Interface mutations in a minibinder against a Kingella acetyltransferase

The target was a GNAT family acetyltransferase from Kingella.

Target sequence: MQFIPIPLFKQPHLRQYAQQLYQQAFAAEDRFPFWSLRLFSLRAAIRFDAIADKGNQPIGFVYLIRGEGLLFVLYFAVDAQCRSQGYGSRIIVALEQQYPSDTIVLDIRAPDAAAADALQRQKRLDFYLRNGFQIAPYQWVEEAERYAVLYKGNSFNPQSFATLLAKTTFNLVRPTLQAA

Starting binder sequence: GLEKEERVFFFLLKKTLKAYREMGKLSPELEKMLNDHMAEQEKAVDKAIARMAKKGGKVDAEAMADIKGAVDREAKLAKKFLAEYRKWKKEQQ

In silico complex, binder last:
Amino acid sequence: MQFIPIPLFKQPHLRQYAQQLYQQAFAAEDRFPFWSLRLFSLRAAIRFDAIADKGNQPIGFVYLIRGEGLLFVLYFAVDAQCRSQGYGSRIIVALEQQYPSDTIVLDIRAPDAAAADALQRQKRLDFYLRNGFQIAPYQWVEEAERYAVLYKGNSFNPQSFATLLAKTTFNLVRPTLQAA
Amino acid sequence: GLEKEERVFFFLLKKTLKAYREMGKLSPELEKMLNDHMAEQEKAVDKAIARMAKKGGKVDAEAMADIKGAVDREAKLAKKFLAEYRKWKKEQQ
């Protein structure tokens, strides 16, 4: 309840803040071009929100795709100056309060002890587990990359998730959800 | 509304997405091309959003023209980039 979502299309001056944080928080191989995210966020099902504290100071952003009873968190970033202060956990609580009827779903790179970033992957997984997420028994497979699917809610329906992804991308992105 | 334009955008984006994701691994010339393109596209989206804000969130003909212009520029990038990318890859062999 302490954080306020601010739709970027309503306050365009926050675009530069969100763009800089996006580039800092996500590797190029995980990114869509920023302009395309902004354009697609004009759809009713998509929210691209800066997250601000009570003093209107931006502390992060979220990129959310709603549908099929799901809130798919495509991107979630906390300002580097605000990290390690519990803000990520508080944003998750705020999302639950704002979207109480949706199961929150997201993906992360699958844990891999042999990966160069194995510790970072494990820390990210541990963060979501501590915040009440569960690991779905499915992974998103795209070319050579594997992504664990995490959800917070009573259950995860892989058909609902696949339908949401297909609708959002006009059937151009159909990642394989493999049983894990 | 915007559905047809968004569909075309996503189709073209899928063709060019690998290039956006290979930033840092491309020639300096290819990376400059993509960086300049991204800046131009952000500007076009700024214009479309500003027009929509003046119209209470509605997409009018001028905002639609800005969006169609961004689609055209993405199509031109896809054609030009792939030509230069193929040339660069042959030179690496």
């Amino acid at each position: 309840m302490q954080f306020i979502p601010i739709p970027l299309f309503k306050q365009p001056h926050l675009r530069q803040y969100a763009q800089q944080l996006y580039q800092q928080a996500f590797a190029a191989e995980d990114r869509f071009p920023f302009w395309s995210l902004r354009l697609f966020s004009l759809r009713a099902a998509i929210r691209f929100d800066a997250i601000a504290d009570k003093g209107n100071q931006p502390i992060g952003f979220v990129y959310l795709i709603r549908g099929e009873g799901l809130l798919f968190v495509l991107y979630f970033a906390v300002d580097a100056q605000c990290r390690s202060q519990g803000y990520g956990s508080r944003i998750i609580v705020a999302l639950e309060q704002q979207y109480p009827s949706d199961t929150i779903v997201l993906d992360i790179r699958a844990p891999d002890a042999a990966a160069a970033d194995a510790l970072q992957r494990q820390k990210r997984l541990d963060f979501y587990l501590r915040n009440g997420f569960q690991i779905a028994p499915y992974q998103w497979v795209e070319e050579a990359e594997r992504y664990a699917v995490l959800y917070k809610g009573n259950s995860f329906n892989p058909q609902s998730f696949a339908t949401l992804l297909a609708k959002t991308t006009f059937n151009l992105v159909r990642p394989t959800l493999q049983a894990a | 509304g915007l559905e047809k334009e968004e569909r075309v955008f996503f189709f073209l984006l899928k063709k060019t997405l690998k290039a956006y994701r290979e930033m840092g691994k491309l020639s300096p010339e290819l990376e400059k091309m993509l960086n300049d393109h991204m800046a131009e596209q952000e500007k076009a989206v700024d214009k479309a959003i500003a027009r929509m804000a003046k119209k209470g969130g509605k997409v009018d003909a001028e905002a639609m023209a800005d969006i169609k212009g961004a689609v055209d520029r993405e199509a031109k990038l896809a054609k030009k980039f792939l030509a230069e990318y193929r040339k660069w890859k042959k030179e690496q062999q």

All structures and binding outcomes described here were predicted by computation, not measured.

The first mutant was E42D/I49F. In the binder's second helix, Glu42 had formed a salt bridge with target Arg38 and a hydrogen bond to the Trp35 backbone, while Ile49 had touched target Phe9. Predicted affinity increased, and both mutations were carried forward. Asp42 exchanged the old contacts for a hydrogen bond to target Gln19, and Phe49 reached target Arg38 and Leu42 as well as Phe9. The larger ring probably buried more nonpolar surface, although either mutation could have contributed.

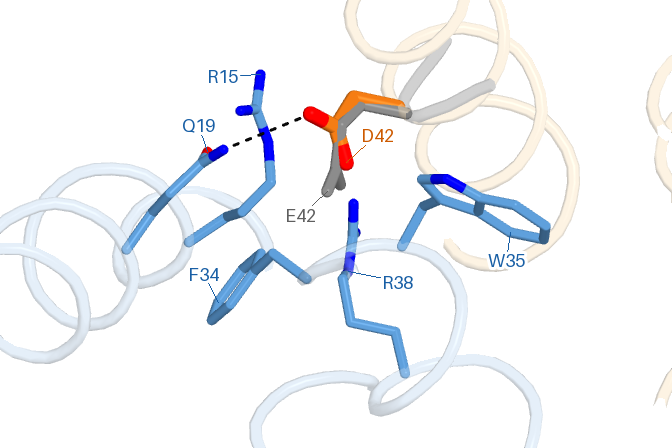
E42D is shown with target Gln19, Trp35 and Arg38, with the old side chain in gray, the new one in orange and target residues in blue. These views use one predicted model apiece and draw its polar contacts as dashes; the text follows the consensus of the predictions, so the two can differ.

R7M/Y20I altered the first helix, where Arg7 had rested against target Phe170 and Tyr20 against target Pro33. The mutant scored far below the best design so far. Both replacements kept those partners, but binder Leu13 lost target Phe40, and binder Arg21 lost target Ala28 and its hydrogen bond to the Arg31 backbone. The helix may have been seated less well along its length.

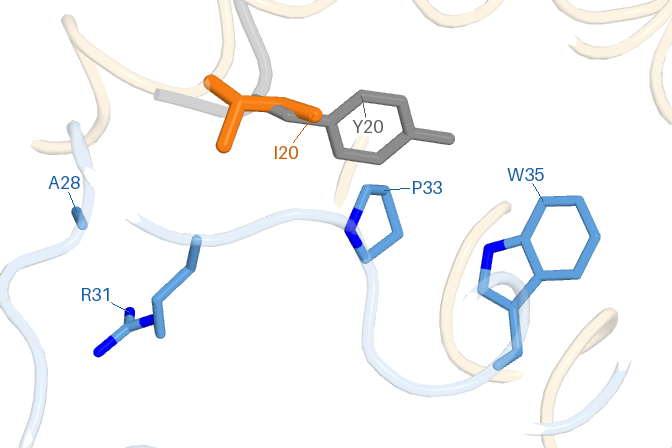
Y20I is shown near target Ala28, Arg31, Pro33 and Trp35.

E6L/R21K replaced two charged residues. Glu6 had paired with target Arg43 and touched Phe170, while Arg21 had paired with target Glu142 and contacted Ala28, Glu29 and the Arg31 backbone. The calculation favored this mutant, which became the best design so far. Leu6 lay against target Leu39, Arg43 and Phe170, binder Glu3 took over the Arg43 salt bridge, and Lys21 retained only target Glu29. Leucine plausibly suited this largely hydrophobic patch, with a neighbor available to balance the charge.

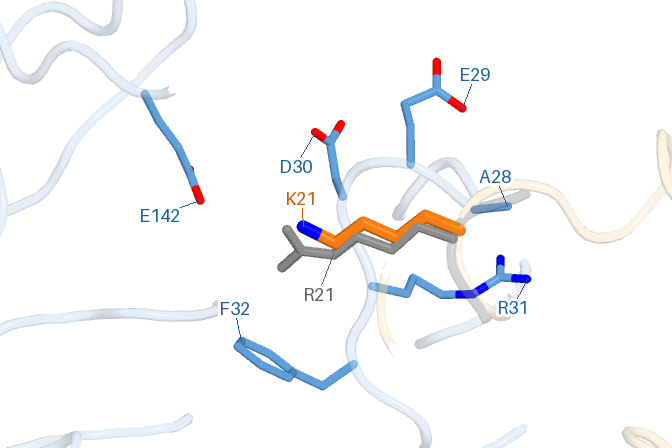
R21K is shown with the target loop from Ala28 to Phe32 and with Glu142.

In L13T/F49H, the original Leu13 had contacted target Phe32, Pro33 and Phe40, and Phe49 had contacted target Phe9, Arg38 and Leu42. Predicted affinity fell. The binder shifted, and Thr13 reached only Pro33, whereas His49 kept its partners and added a hydrogen bond to the Arg38 backbone. Placing more polar side chains on two hydrophobic patches probably cost more than that bond returned.

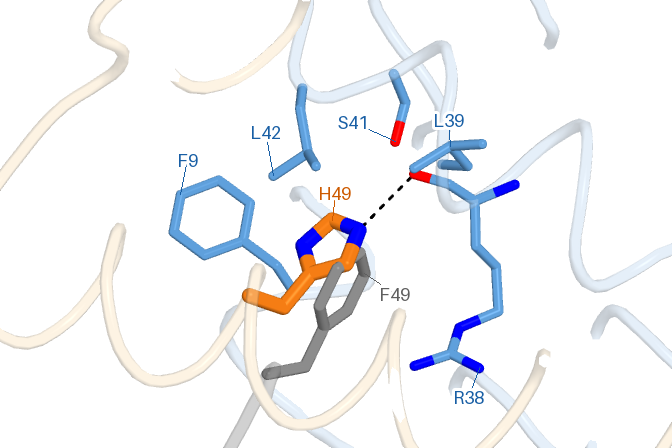
F49H is shown among target Phe9, Arg38 and Leu42.

L2P/L17V changed two leucines, Leu2 beside target Leu42 and Leu17 beside target Phe32. The ranking was essentially unchanged, and the mutations were not kept. Both contacts persisted, and binder Lys21 gained one with target Arg31. Proline is usually tolerated at the start of a helix and valine remains hydrophobic, which may explain the neutral result.

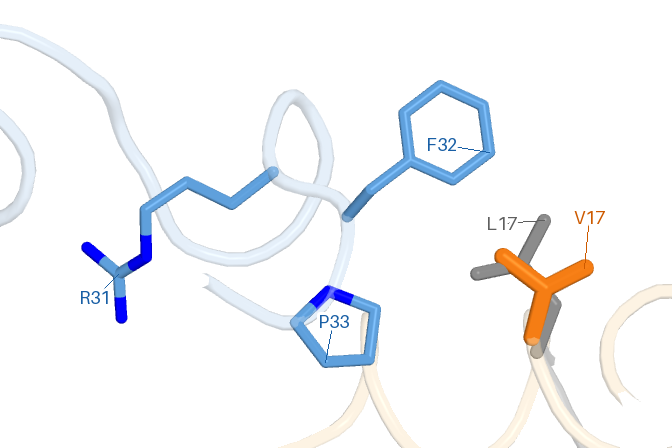
L17V is shown next to target Arg31, Phe32 and Pro33.

Y20M/Q41M placed methionine where Tyr20 had met target Pro33 and where Gln41 had met target Trp35. This mutant ranked lower than the best design so far. Met41 stayed on Trp35, but Met20 found no stable partner. Binder Lys21 also lost target Glu29, and binder Asp42 its hydrogen bond to target Gln19. A flexible chain may have been a poor substitute for the ring at position 20.

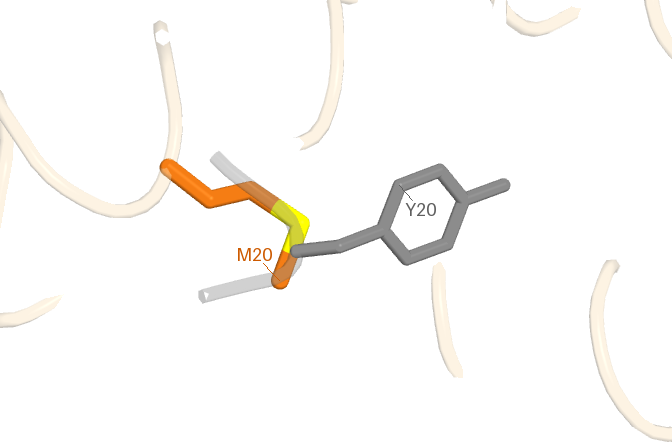
Y20M is shown with the earlier binder superimposed on the new pose.

Y20F/Q41M revisited the same two residues, the neighbors of target Pro33 and Trp35. Predicted affinity stayed about level with the best design so far, which was retained. Phe20 held Pro33 and Met41 held Trp35, although binder Met38 lost its Trp35 contact. Because this mutant differed from the previous one only at position 20, the comparison suggested that an aromatic ring was useful there, with little apparent need for the tyrosine hydroxyl.

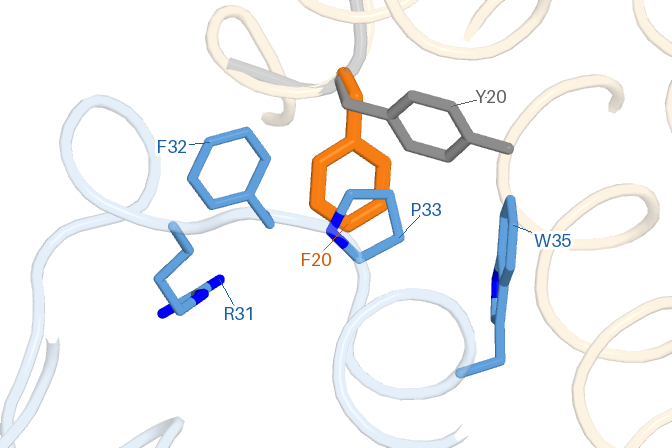
Y20F is shown with target Arg31, Phe32, Pro33 and Trp35.

R7G/Q41V replaced Arg7, which had touched target Phe170, and Gln41, which had touched target Trp35. The pair was disfavored by the calculation. Gly7 only grazed target Phe170 and Leu172, Val41 remained against Trp35, and the bond from binder Asp42 to target Gln19 disappeared. Glycine offers no side chain to bury, and both new residues are poor helix formers, so packing and helix stability may each have suffered.

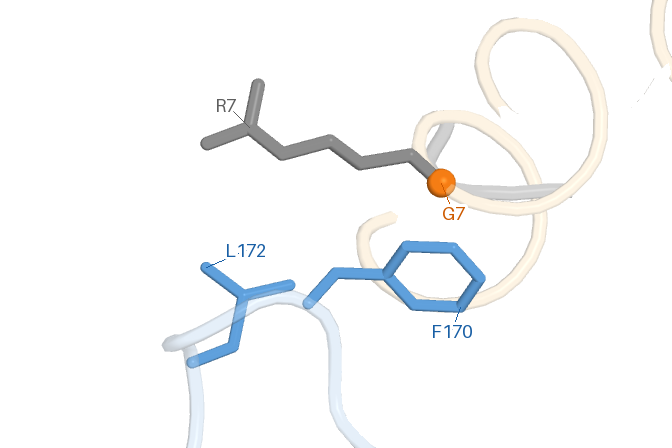
R7G is shown beside target Phe170 and Leu172.

Before the K21R/H37F mutations, Lys21 had contacted target Glu29 and His37 had only brushed target Trp35. Predicted affinity decreased. Phe37 settled against Trp35, but Arg21 made only marginal contact with target Glu29 and Arg31. Binder Tyr20, Asp42 and Glu74 lost target Pro33, Gln19 and Trp35, respectively, so the added aromatic contact may have come at the expense of existing ones.

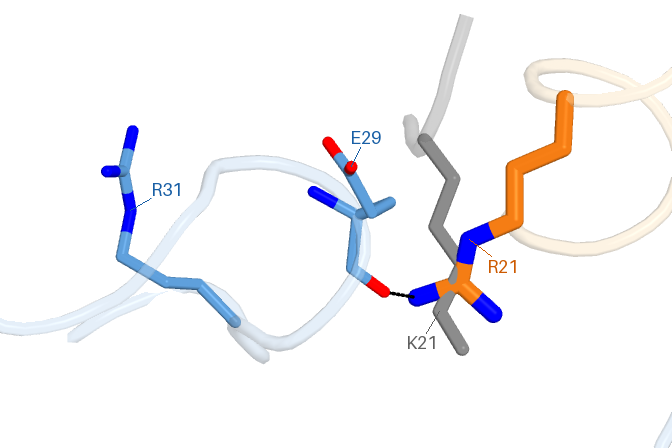
K21R is shown near target Glu29 and Arg31, with the earlier binder overlaid on the new pose.

K21Y/E74I exchanged Lys21, next to target Glu29, and the third-helix residue Glu74, next to target Trp35. It scored below the best design so far. Tyr21 traded Glu29 for a hydrogen bond to the target Arg31 backbone, Ile74 kept Trp35, and other binder residues gained contacts with Pro33 and Trp35. These contacts did not explain the decline.

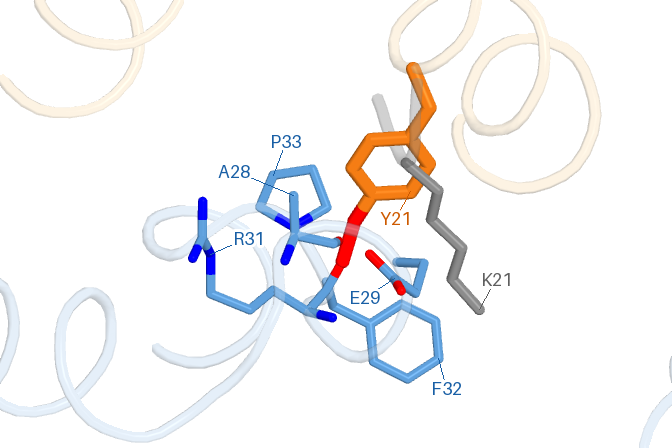
K21Y is shown with target Ala28, Glu29, Arg31, Phe32 and Pro33.

F9L/Q41E changed binder Phe9, which had spanned target Trp35, Ser36, Leu39 and Phe40, and binder Gln41, which had adjoined Trp35. Predicted affinity rose, and this mutant became the best design so far. Leu9 touched only Trp35 and Phe40, and Glu41 stayed on Trp35. Along the first helix, Phe10 gained target Phe32, Lys14 formed a salt bridge with target Glu142, and Leu17 reached target Glu29, while Tyr20 left target Pro33. The smaller leucine may have let the helix settle more closely, but its effect was not separated from that of Glu41.

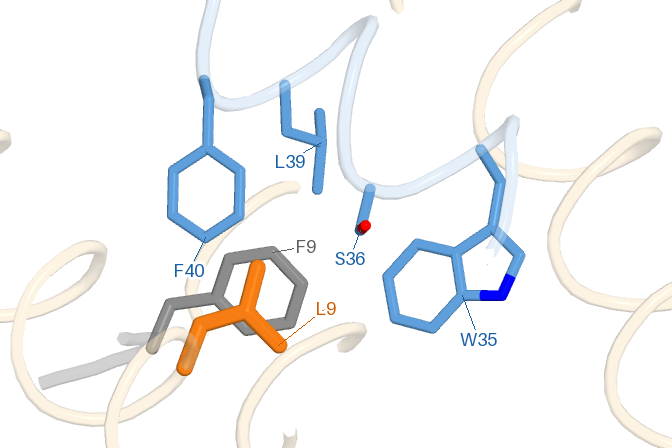
F9L is shown against target Trp35, Ser36, Leu39 and Phe40.

In F10I/M38Q, the original Phe10 had sat among target Phe32, Phe40, Thr169, Phe170, Leu172 and Val173, and Met38 had lain against target Pro33 and Trp35. The mutant ranked lower. Ile10 kept all but Val173 and Gln38 kept both partners. Binder Arg7 lost its hydrogen bond to the target Phe170 backbone, although nearby residues gained contacts. Isoleucine may have filled the pocket less completely, and glutamine may have been too polar for its neighbors.

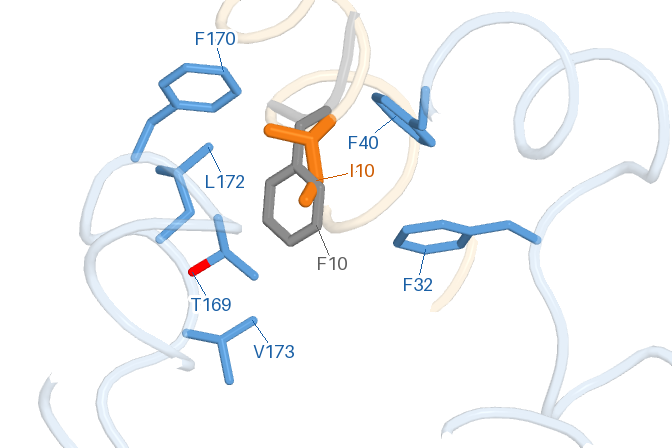
F10I is shown among target Phe32, Phe40, Phe170, Leu172 and Val173.

L13P/E74Q replaced Leu13, in contact with target Phe32, Pro33 and Phe40, and Glu74, in contact with target Trp35. Predicted affinity fell sharply. Gln74 retained Trp35, but Pro13 made no lasting contact, and the binder moved, breaking the salt bridge between its Glu3 and target Arg43. A mid-helix proline lacks the amide hydrogen needed for helical bonding, so it probably distorted the first helix while also removing a hydrophobic anchor.

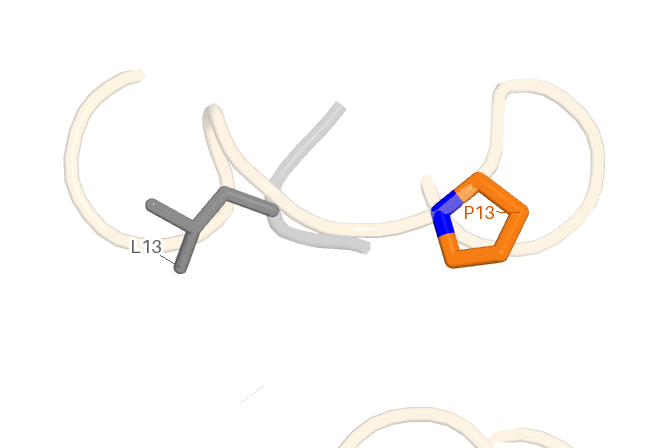
L13P is shown with the earlier binder superimposed on the new pose.

R7L/F10W altered Arg7, which had touched target Phe170 and Leu172 and hydrogen-bonded to the Phe170 backbone, and Phe10, which had occupied the adjacent hydrophobic pocket. The calculation disfavored the combination. Leu7 kept only nonpolar contact with Phe170, and Trp10 retained target Phe32, Phe40 and Leu172 but lost Thr169, Phe170 and Val173. The leucine side chain cannot donate a hydrogen bond, and tryptophan may have been too bulky to sit as phenylalanine had.

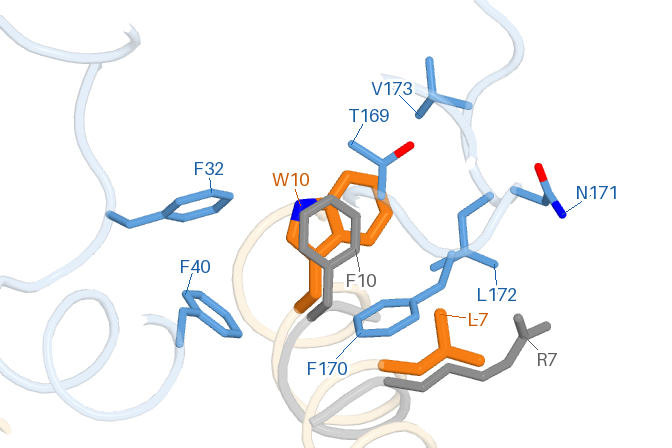
R7L/F10W is shown with target Phe32, Phe40 and the stretch from Thr169 to Val173.

E41R/F49M changed Glu41, beside target Trp35, and Phe49, against target Phe9, Arg38 and Leu42. The result ranked far lower than the best design so far. Both new residues kept those partners, while binder Leu2, Leu17 and Tyr20 lost target Leu42, Phe32 and Ala28, respectively. The local contacts did not account for so large a drop, though reversing a charge near an arginine-rich target surface and removing a rigid ring were both possible causes.

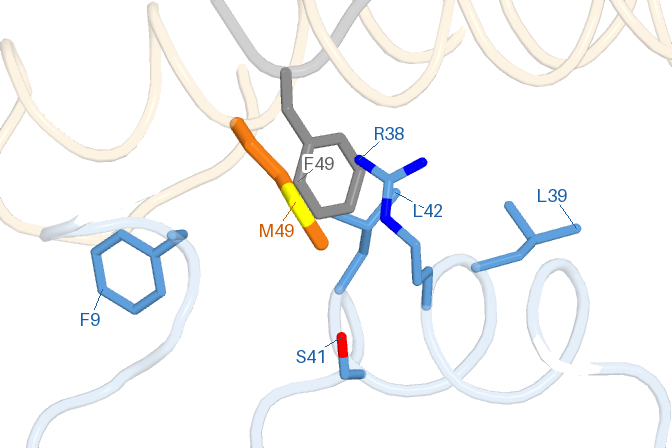
F49M is shown with target Phe9, Arg38, Leu39 and Leu42.

In L17D/V45M, the original Leu17 had contacted target Glu29, Arg31 and Phe32, and Val45 had contacted target Trp35, Arg38 and Leu39. Predicted affinity decreased greatly. Asp17 kept only Glu29 and Met45 only Trp35, and the binder shifted, losing first-helix contacts with target Leu39, Leu42 and Arg43. Aspartate was probably repelled by Glu29 and unable to cover Phe32, while methionine may have been too long for the space that valine had filled.

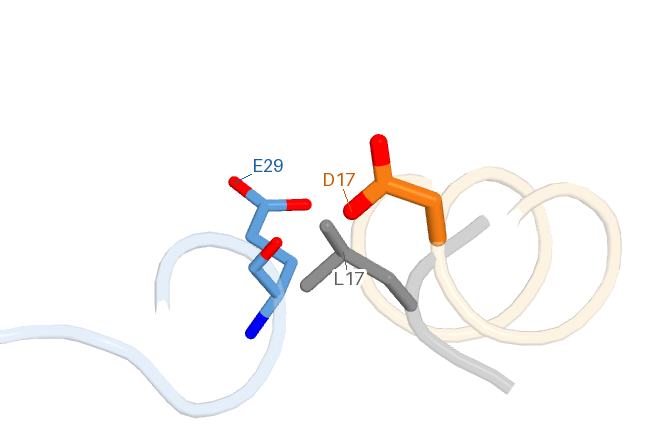
L17D is shown beside target Glu29, with the earlier binder overlaid on the new pose.

The best design overall carried E6L/F9L/R21K/Q41E/E42D/I49F. It scored far above the starting design, and its interface was predicted with confidence.

Final binder sequence: GLEKELRVLFFLLKKTLKAYKEMGKLSPELEKMLNDHMAEEDKAVDKAFARMAKKGGKVDAEAMADIKGAVDREAKLAKKFLAEYRKWKKEQQ

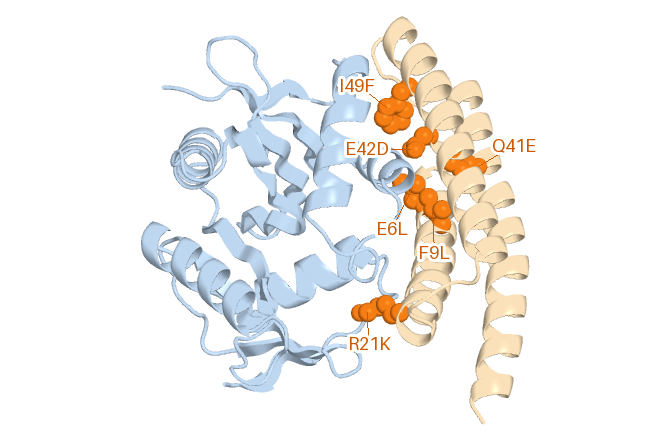
The final complex is shown with the target in pale blue, the binder in pale orange and the side chains that differ from the start as orange spheres.

Taken together, the predictions favored a hydrophobic stripe on the binder's first helix, with Leu6, Leu9, Phe10, Leu13 and Leu17 covering the surface around target Phe32, Phe40 and Phe170, and an aromatic residue at binder position 20. On the second helix, they favored Met38 and a compact Val45 near target Trp35, and Phe49 against target Phe9, Arg38 and Leu42. Polar contacts bordered this core in the model: binder Glu3 paired with target Arg43, Lys14 with target Glu142, and Asp46 with target Arg15 and Arg38, while binder Arg7 and Asp42 hydrogen-bonded to the target Phe170 backbone and Gln19, respectively. Lysine at binder position 21 and glutamate at 41 also belonged to the favored set.

Because mutations came in pairs, most single-position preferences remained inferences. With that limit, the predictions argued against polar residues at binder positions 13 and 17, proline or glycine within the first helix beyond its opening turn, and replacing Arg7, Phe10 or Phe49. They favored nonpolar side chains sized to fit each patch over added bulk alone.